The target is carbon monoxide dehydrogenase subunit G from Nitrososphaerota, possibly just one domain of it.

Target sequence: MEGSMEVAASPSETLRRLRDPAWLGKCLPNLASLELLGEREFKATFYLDIGELTKVAGYLSRIRADMRFRYEDEGGGGVRVLGTGRVVGAKIGLTIDVKVAQSEKGTQINWSADADLGVIQRLLGEATIRRVAHRQIELLTAKLKDALDSGIN

The starting binder is a 74-residue minibinder: SSAELRVAAIQYSELIESARRIIARILIFRARARRRGDEEEEEELESLLRHAQNQLRMAQEAHRRTVEELRRQQ

This is the structural model for those sequences.
């Protein structure tokens, strides 16, 4: 999966924030806990909302994710984040690549994400996985844009 | 209102059907993992099975309560 967004913060400020685990972790939707393990690594427990049904699905479909995220160097203008963890005990892995560039109104952010979902992929299939991922990405990007457009935090 | 309760009852029925379908899939995949001797995948599938069974139980209870409330409003 991949996408892009534009924010008002400068490229250097945007990179500084994205490279800060404490700041980035606070932007995770439905965060239950955050533990810093060092400069470039953190653990997070958060909940996924499957959203297959309306409000009643929201009551019964909260899915716990326990993830460890680690930053890798990608050189100037980028961030690579590796995630490993479990969703309801099933192992998953994530690789998230982010590139920033100057834009007319601040910063253009281009991202891509690759996931190893193992048994979950076989059970749910690609269409369901994409719907859940799109929902989580929408929530995350909305929080990032709000924070980076306001220059607060 | 009884209209909102009827919508909720339909939604709980759909959730029950969805949970039953995923449970059936988990059982098939668990049998396959056992035949392969894949102990790690089997453990993952057992965790997913417990979660899906809990979802089914909660959806069945919510459905029962909703249907009972609909009867009281008649």
């Amino acid at each position: 999966m991949e996408g892009s967004m534009e924010v008002a913060a400068s490229p250097s400020e945007t990179l500084r924030r994205l490279r800060d685990p404490a700041w980035l972790g606070k932007c995770l939707p439905n965060l239950a806990s955050l533990e810093l393990l060092g400069e470039r690594e953190f653990k997070a427990t958060f909940y996924l909302d499957i959203g297959e049904l309306t409000k009643v699905a929201g009551y019964l479909s909260r899915i716990r994710a326990d993830m460890r995220f680690r930053y890798e160097d990608e050189g100037g203008g980028g961030v690579r984040v590796l995630g490993t963890g479990r969703v309801v005990g099933a192992k998953i892995g994530l690789t998230i690549d982010v590139k920033v560039a100057q834009s007319e109104k601040g910063t253009q952010i281009n991202w891509s994400a690759d996931a190893d979902l193992g048994v979950i992929q076989r059970l749910l299939g690609e269409a369901t996985i994409r719907r859940v991922a799109h929902r989580q990405i929408e929530l995350l990007t909305a929080k990032l844009k709000d924070a980076l457009d306001s220059g607060i935090n | 209102s009884s209209a909102e309760l009827r919508v909720a009852a339909i939604q709980y029925s759909e959730l029950i059907e969805s949970a039953r379908r995923i449970i059936a899939r988990i059982l098939i995949f668990r049998a396959r993992a056992r035949r392969r001797g894949d102990e790690e995948e089997e453990e993952e599938l057992e965790s997913l099975l417990r979660h899906a069974q809990n979802q089914l139980r909660m959806a069945q209870e919510a459905h029962r309560r909703t249907v009972e409330e609909l009867r009281r409003q008649q």

The site runs from a largely hydrophobic target patch around Leu53, Val56 and Leu60, across Val88, Ala90 and Lys91, to a helix bearing Val119, Arg122 and Leu123. The binder lays two helices over it. All structures and binding changes here are computed predictions, not measurements.

## Round 1: positions 41 and 47

The mutations are p.Glu41Lys and p.Ser47Ala, both in binder helix 2. Glu41 forms a salt bridge with target Arg122, and Ser47 hydrogen-bonds to the backbone of target Val88. The variant's predicted grip is looser than before. Lys41 rests against target Val119, while Ala47 only grazes Val88 and Gly89. Both polar interactions are gone, and either loss could be responsible.

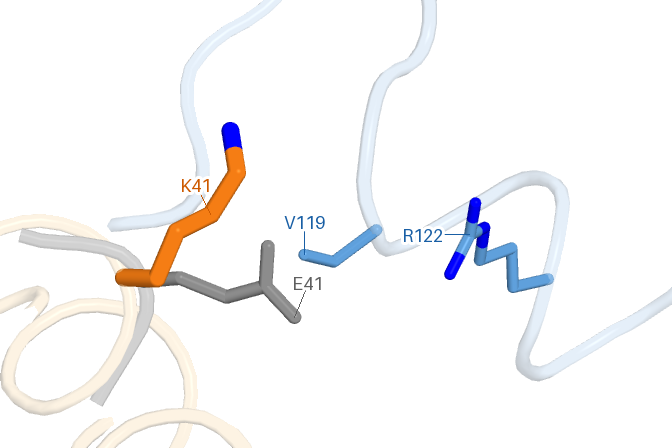
The p.Glu41Lys mutation near target Val119 and Arg122, with the old side chain gray, the new one orange and target residues blue. Each close-up shows one of several predicted models, with close polar atoms joined by dashes; the discussion ignores those that don't recur across predictions.

## Round 2: positions 44 and 51

Next come p.Glu44Arg and p.His51Glu. Glu44 lies against target Ala90 and Lys91, hydrogen-bonding to the latter's backbone; His51 touches target Ile63 and Val88. This binder is predicted to be a far weaker hit than the current lead. It has no reliable placement, so its contacts cannot be read. Plausibly, arginine is repelled by Lys91, or glutamate is uncomfortable against hydrophobic side chains.

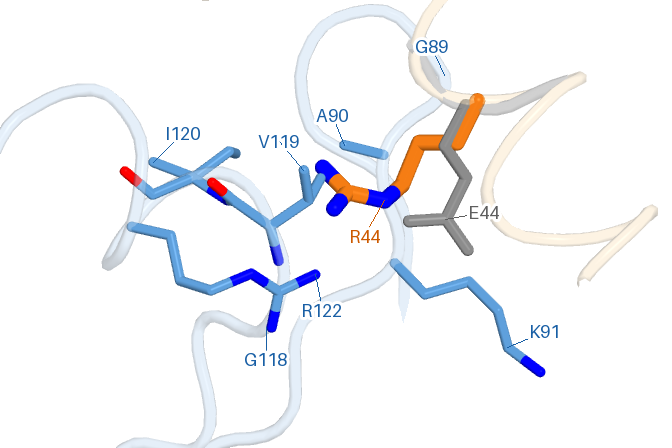
The p.Glu44Arg variant overlaid on the earlier pose, near target Ala90, Lys91, Val119 and Arg122.

## Round 3: positions 29 and 39

Here p.Phe29Met is paired with p.Glu39Arg. Phe29, in helix 1, leans on target Arg122 and Leu123, while Glu39 has no lasting target contact. Against the current lead, the variant is predicted to bind tighter, and both mutations carry forward. Met29 keeps the same partners, Arg39 stays clear of the target, and binder Glu41 now also touches target Val119. Flexible methionine may fit better than a rigid ring, though its contribution cannot be separated from Arg39's.

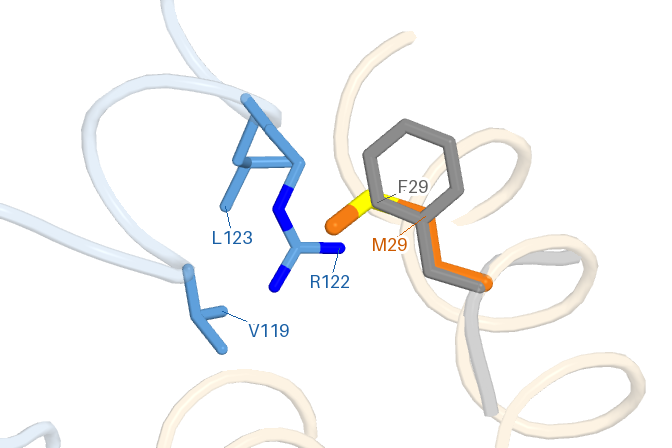
The p.Phe29Met mutation beside target Val119, Arg122 and Leu123.

## Round 4: positions 22 and 25

Both p.Ile22Arg and p.Arg25Phe change helix 1 residues that touch target Leu123. Arg25 also hydrogen-bonds to the backbones of target Arg122 and Leu123. Predicted affinity declines from the current lead. Arg22 still reaches Leu123, but Phe25 hardly does and cannot donate hydrogen bonds. Contacts shift elsewhere too, with binder Glu44 losing its bond to target Lys91, so losing Arg25's backbone hold may be only part of the cost.

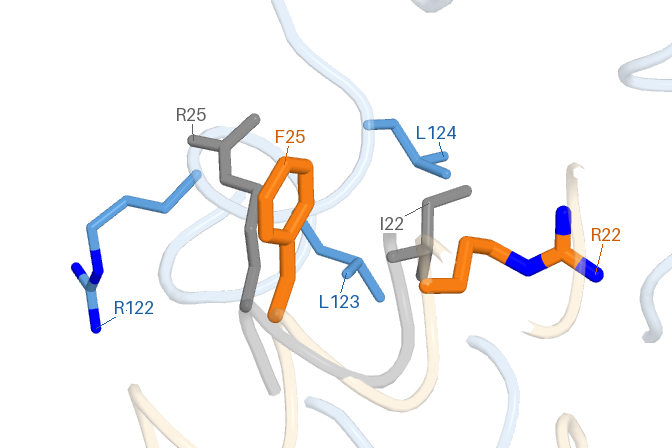
The p.Arg25Phe and p.Ile22Arg mutations near target Arg122, Leu123 and Leu124.

## Round 5: positions 26 and 40

This round combines p.Ile26Leu and p.Glu40Ser. Ile26 contacts target Leu123, and Glu40 lies along target Lys91 in a salt bridge. The modelled grip is about as tight as before, so the lead stays. Leu26 preserves the hydrophobic contact, and Ser40 hydrogen-bonds to Lys91. A neutral polar partner apparently can stand in for the charge here.

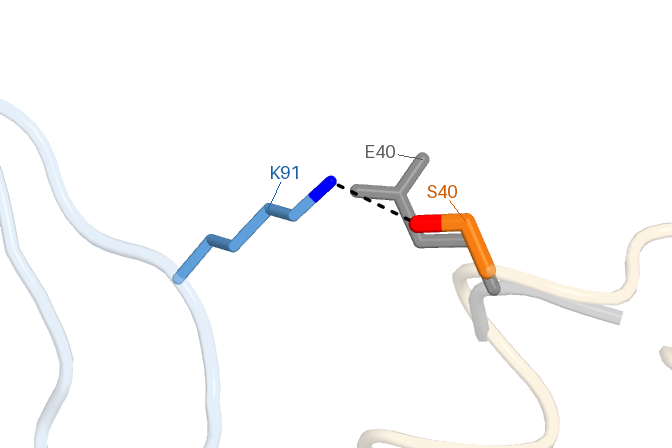
The p.Glu40Ser mutation beside target Lys91.

## Round 6: positions 44 and 58

The pair is p.Glu44Lys and p.Met58Glu. Besides its backbone bond to target Lys91, Glu44 now nestles among Ala90, Lys91 and Val119; Met58 rests on target Leu60. The prediction is a much weaker hit than the current lead. The model finds no dependable arrangement for the complex. As in round 2, a positive charge near Lys91 comes with a carboxylate facing hydrophobic surface, and either could be disruptive.

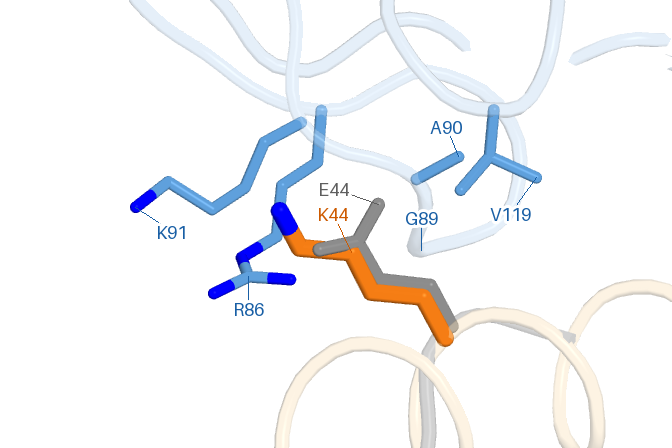
The p.Glu44Lys variant superposed on the earlier pose, with target Arg86, Ala90, Lys91 and Val119.

## Round 7: positions 25 and 44

Now p.Arg25Glu accompanies p.Glu44Gln. Arg25 bonds to the target backbone at Arg122 and Leu123, and Glu44 does so at Lys91. So, compared with the current lead, this variant is expected to bind more weakly. Glu25 touches target Leu123 without hydrogen-bonding, while Gln44 keeps its backbone bond but loses target Val119. Carbonyl oxygens near a helix end welcome a positive donor, which may explain why neither glutamate nor phenylalanine replaces Arg25, although the lost charge at 44 could also matter.

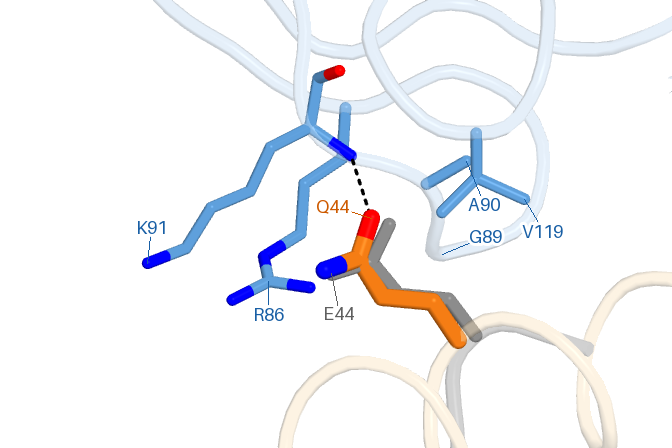
The p.Glu44Gln mutation near target Arg86, Ala90, Lys91 and Val119.

## Round 8: positions 41 and 48

The mutations are p.Glu41Arg and p.Leu48Tyr. Glu41 touches target Val119 and pairs with Arg122; Leu48 sits against target Val88 and Ala90. Computed affinity falls far below that of the current lead. No trustworthy binding mode emerges. Arg41 would face a like charge, and tyrosine may be too bulky and polar for leucine's place.

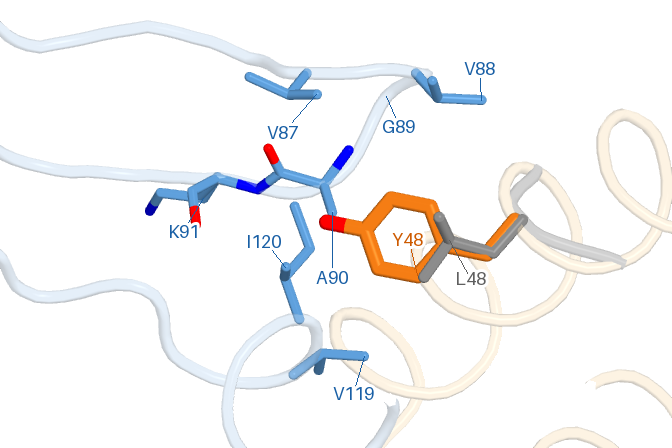
The p.Leu48Tyr variant laid onto the earlier pose, among target Val88, Ala90, Val119 and Ile120.

## Round 9: positions 12 and 40

Here the binder takes p.Tyr12Asn and p.Glu40Lys. Tyr12 covers target Val56, and Glu40 pairs with target Lys91. Its hold on the target is predicted to loosen. Neither new residue keeps a stable contact. Asparagine is probably too short and polar to cover the valine, and lysine offers Lys91 repulsion where serine offered a hydrogen bond.

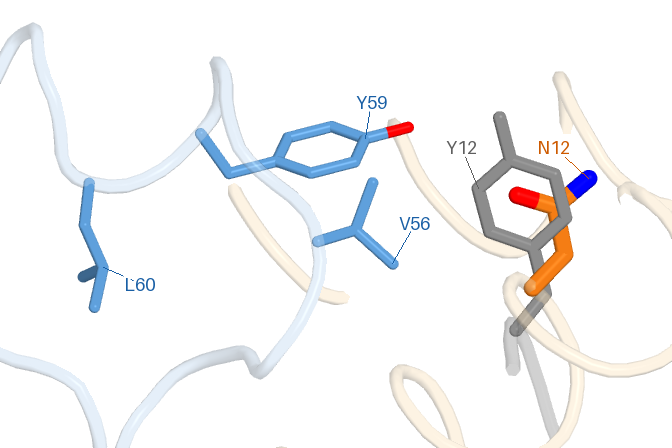
The p.Tyr12Asn mutation near target Val56, Tyr59 and Leu60.

## Round 10: positions 11 and 18

Helix 1 receives p.Gln11Asn and p.Ser18Leu. Gln11 lies against target Val56, while Ser18 has no consistent partner. This binder is modelled as a stronger hit and becomes the current lead, with both mutations kept. Asn11 touches target Lys55 and hydrogen-bonds to its backbone, and Leu18 just brushes target Leu53. Binder Tyr12 also gains target Leu60, and Leu15 gains Thr54. The shorter amide may seat this helix more snugly, though leucine, a good helix former, could contribute too.

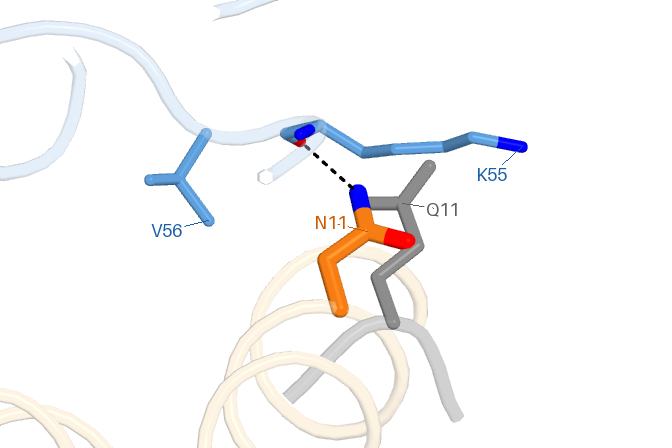
The p.Gln11Asn mutation beside target Lys55 and Val56.

## Round 11: positions 11 and 29

Next are p.Asn11Thr and p.Met29Ser. Asn11 bonds to the backbone of target Lys55, and Met29 lies across target Arg122 and Leu123. Set against the current lead, the variant is predicted to bind far more weakly. Thr11 touches target Val56 without the backbone bond, and Ser29 scarcely reaches Leu123. Binder Leu15 trades target Thr54 and Leu60 for Leu53, and Ile22 leaves Leu123. Helix 1 seems to lose support at both ends of the site.

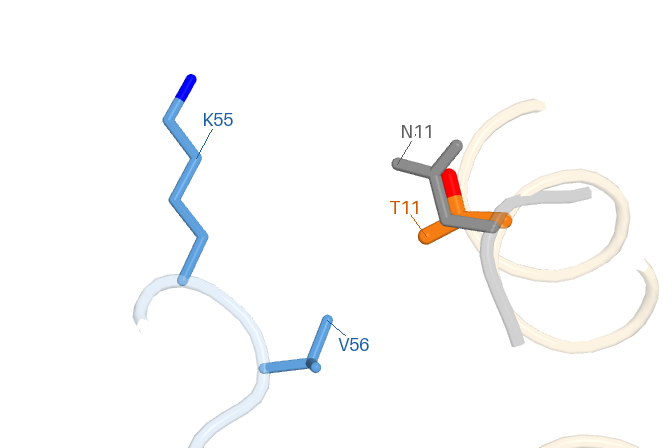
The p.Asn11Thr mutation near target Lys55 and Val56.

## Round 12: positions 17 and 52

The mutations p.Glu17Gln and p.Ala52Val fall in helices 1 and 2, at residues with no persistent target contact. Predicted affinity shows no real departure from the current lead, which is retained. Neither replacement engages the target, so these modest changes probably leave the interface alone.

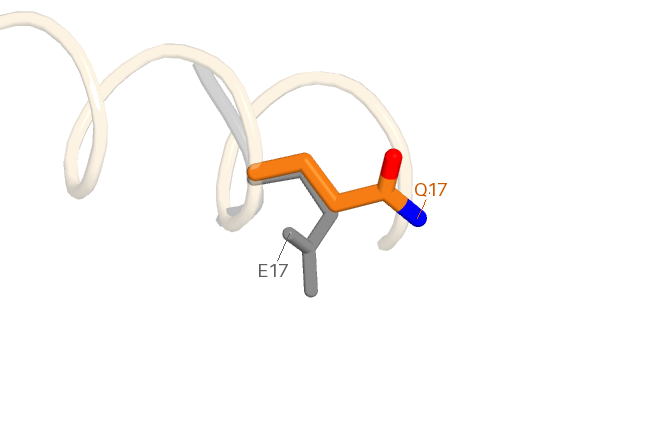
The p.Glu17Gln mutation, with no target residue close enough to draw.

## Round 13: positions 15 and 51

This round brings p.Leu15Phe and p.His51Phe. Leu15 contacts target Thr54 and Leu60, and His51 contacts target Val88. The computed grip is neither appreciably tighter nor looser, and the lead stands. Phe15 adds target Val56 to its partners and Phe51 keeps Val88, while binder Arg25 loses its bond to the Leu123 backbone. Both positions appear to have room for a hydrophobic ring, with no net gain.

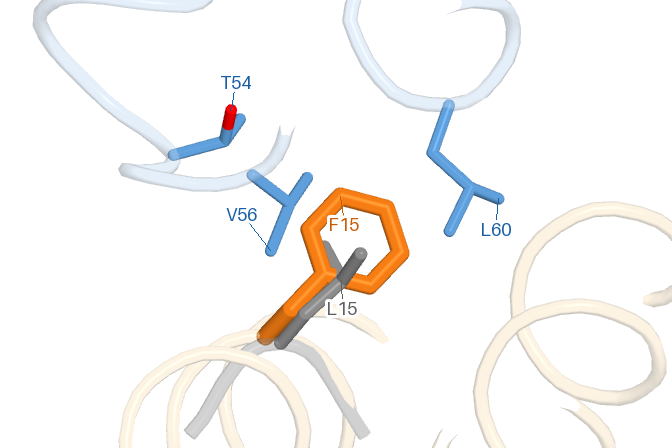
The p.Leu15Phe mutation against target Thr54, Val56 and Leu60.

## Round 14: positions 40 and 48

Here p.Glu40Asp joins p.Leu48Met. Glu40 makes the salt bridge to target Lys91, and Leu48 fits against target Val88 and Ala90. The result is a far weaker predicted hit than the current lead. Asp40 loses steady contact, and Met48 shifts toward target Gly89, Ala90 and Val119. Binder Asn11 and Ser47 both lose their backbone bonds. Since serine is tolerated at 40, shortness alone is an unlikely explanation; methionine may be unsettling the whole pose.

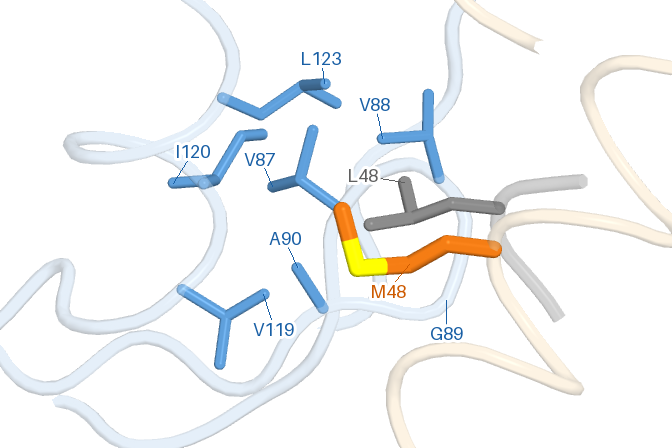
The p.Leu48Met mutation among target Val88, Gly89, Ala90 and Val119.

## Round 15: positions 40 and 48

The same residues, Glu40 at target Lys91 and Leu48 at target Val88 and Ala90, now undergo p.Glu40Leu and p.Leu48Gln. Relative to the current lead, binding is expected to be much weaker. The model cannot place this binder with confidence. The chemistry looks mismatched at both positions: leucine cannot hydrogen-bond to lysine, and glutamine brings an amide into a hydrophobic patch.

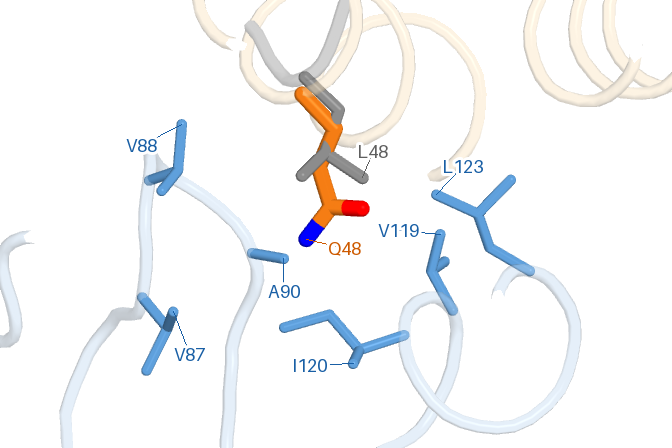
The p.Leu48Gln variant overlaid on the earlier pose, near target Val88, Ala90, Val119 and Leu123.

## Round 16: positions 48 and 62

The pair is p.Leu48Phe and p.Ala62Gly. Leu48 touches target Val88 and Ala90, while Ala62 makes no regular contact. Modelled affinity drops below the current lead's. Phe48 keeps Val88 but exchanges Ala90 for target Leu123. Binder Ile22 loses Leu123, Tyr12 loses target Leu60, and Gln55 loses its bond to the Leu60 backbone. Every variant replacing Leu48 has fared worse, suggesting that its shape matters, though none changes it alone and glycine may weaken the helix here.

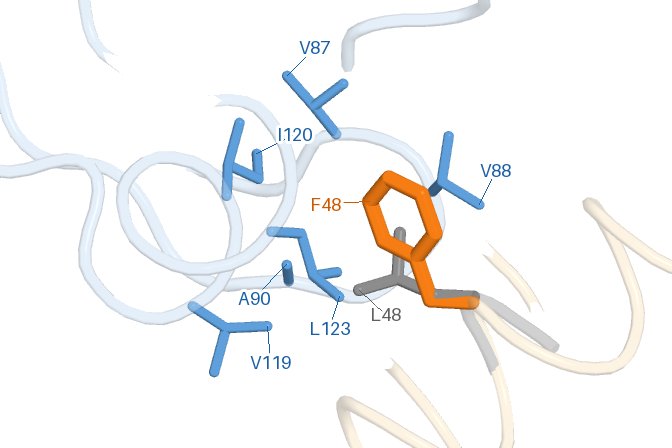
The p.Leu48Phe mutation near target Val88, Ala90 and Leu123.

## Round 17: positions 12 and 59

The mutations are p.Tyr12Ala and p.Ala59Tyr. Tyr12 spans target Val56 and Leu60, and Ala59 only skims Leu60. The variant's predicted grip is looser than the current lead's. Ala12 hardly reaches Val56, and Tyr59 merely grazes target Ser61. Binder Asn11 loses its backbone bond, and Leu15 slips from target Thr54 and Leu60 to Leu53. As with asparagine, a small residue at 12 probably leaves this patch poorly covered.

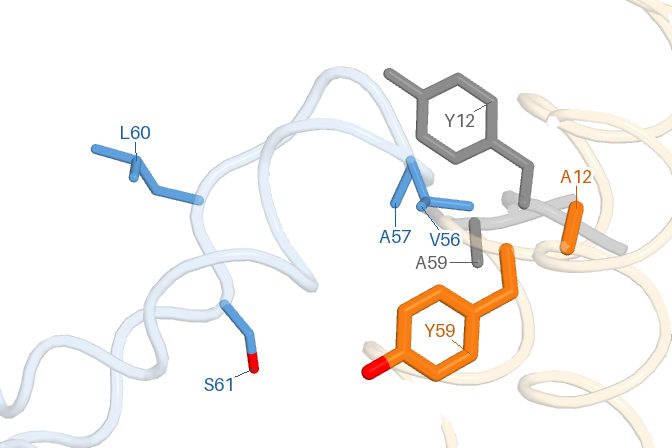
The p.Tyr12Ala and p.Ala59Tyr mutations near target Val56, Ala57, Leu60 and Ser61.

## What the target wants

The best design is the round 10 lead, carrying p.Gln11Asn, p.Ser18Leu, p.Phe29Met and p.Glu39Arg. Its interface is modelled with confidence, and it is predicted to bind far better than the starting binder.

Final sequence: SSAELRVAAINYSELIELARRIIARILIMRARARRRGDREEEEELESLLRHAQNQLRMAQEAHRRTVEELRRQQ

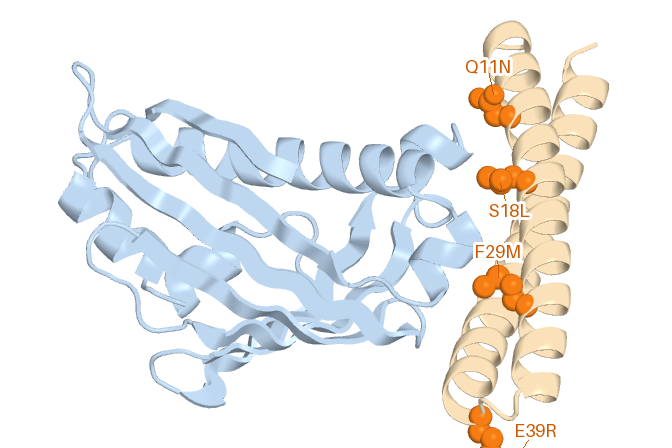
The final complex, with the target pale blue, the binder pale orange and side chains that differ from the start as orange spheres.

Mutations always come in pairs, so individual preferences remain inferences. On binder helix 1, the predictions favor Asn11 bonding to the target's Lys55 backbone, a large ring at 12 over Val56 and Leu60, and leucine or phenylalanine at 15. Around target Leu123, they favor hydrophobic residues at 22 and 26, methionine at 29, and Arg25 to engage the backbone.

On helix 2, they favor leucine at 48 against target Val88 and Ala90, a ring at 51, and Met58 against Leu60, with Ser47 and Gln55 supplying backbone hydrogen bonds. Glutamates at 41 and 44 suit target Arg122 and Lys91, while 40 accepts glutamate or serine.

The predictions argue against positive charge at binder positions 40, 41 and 44, carboxylates at 25, 51 or 58, small side chains at 12 or 29, and even conservative replacement of Leu48.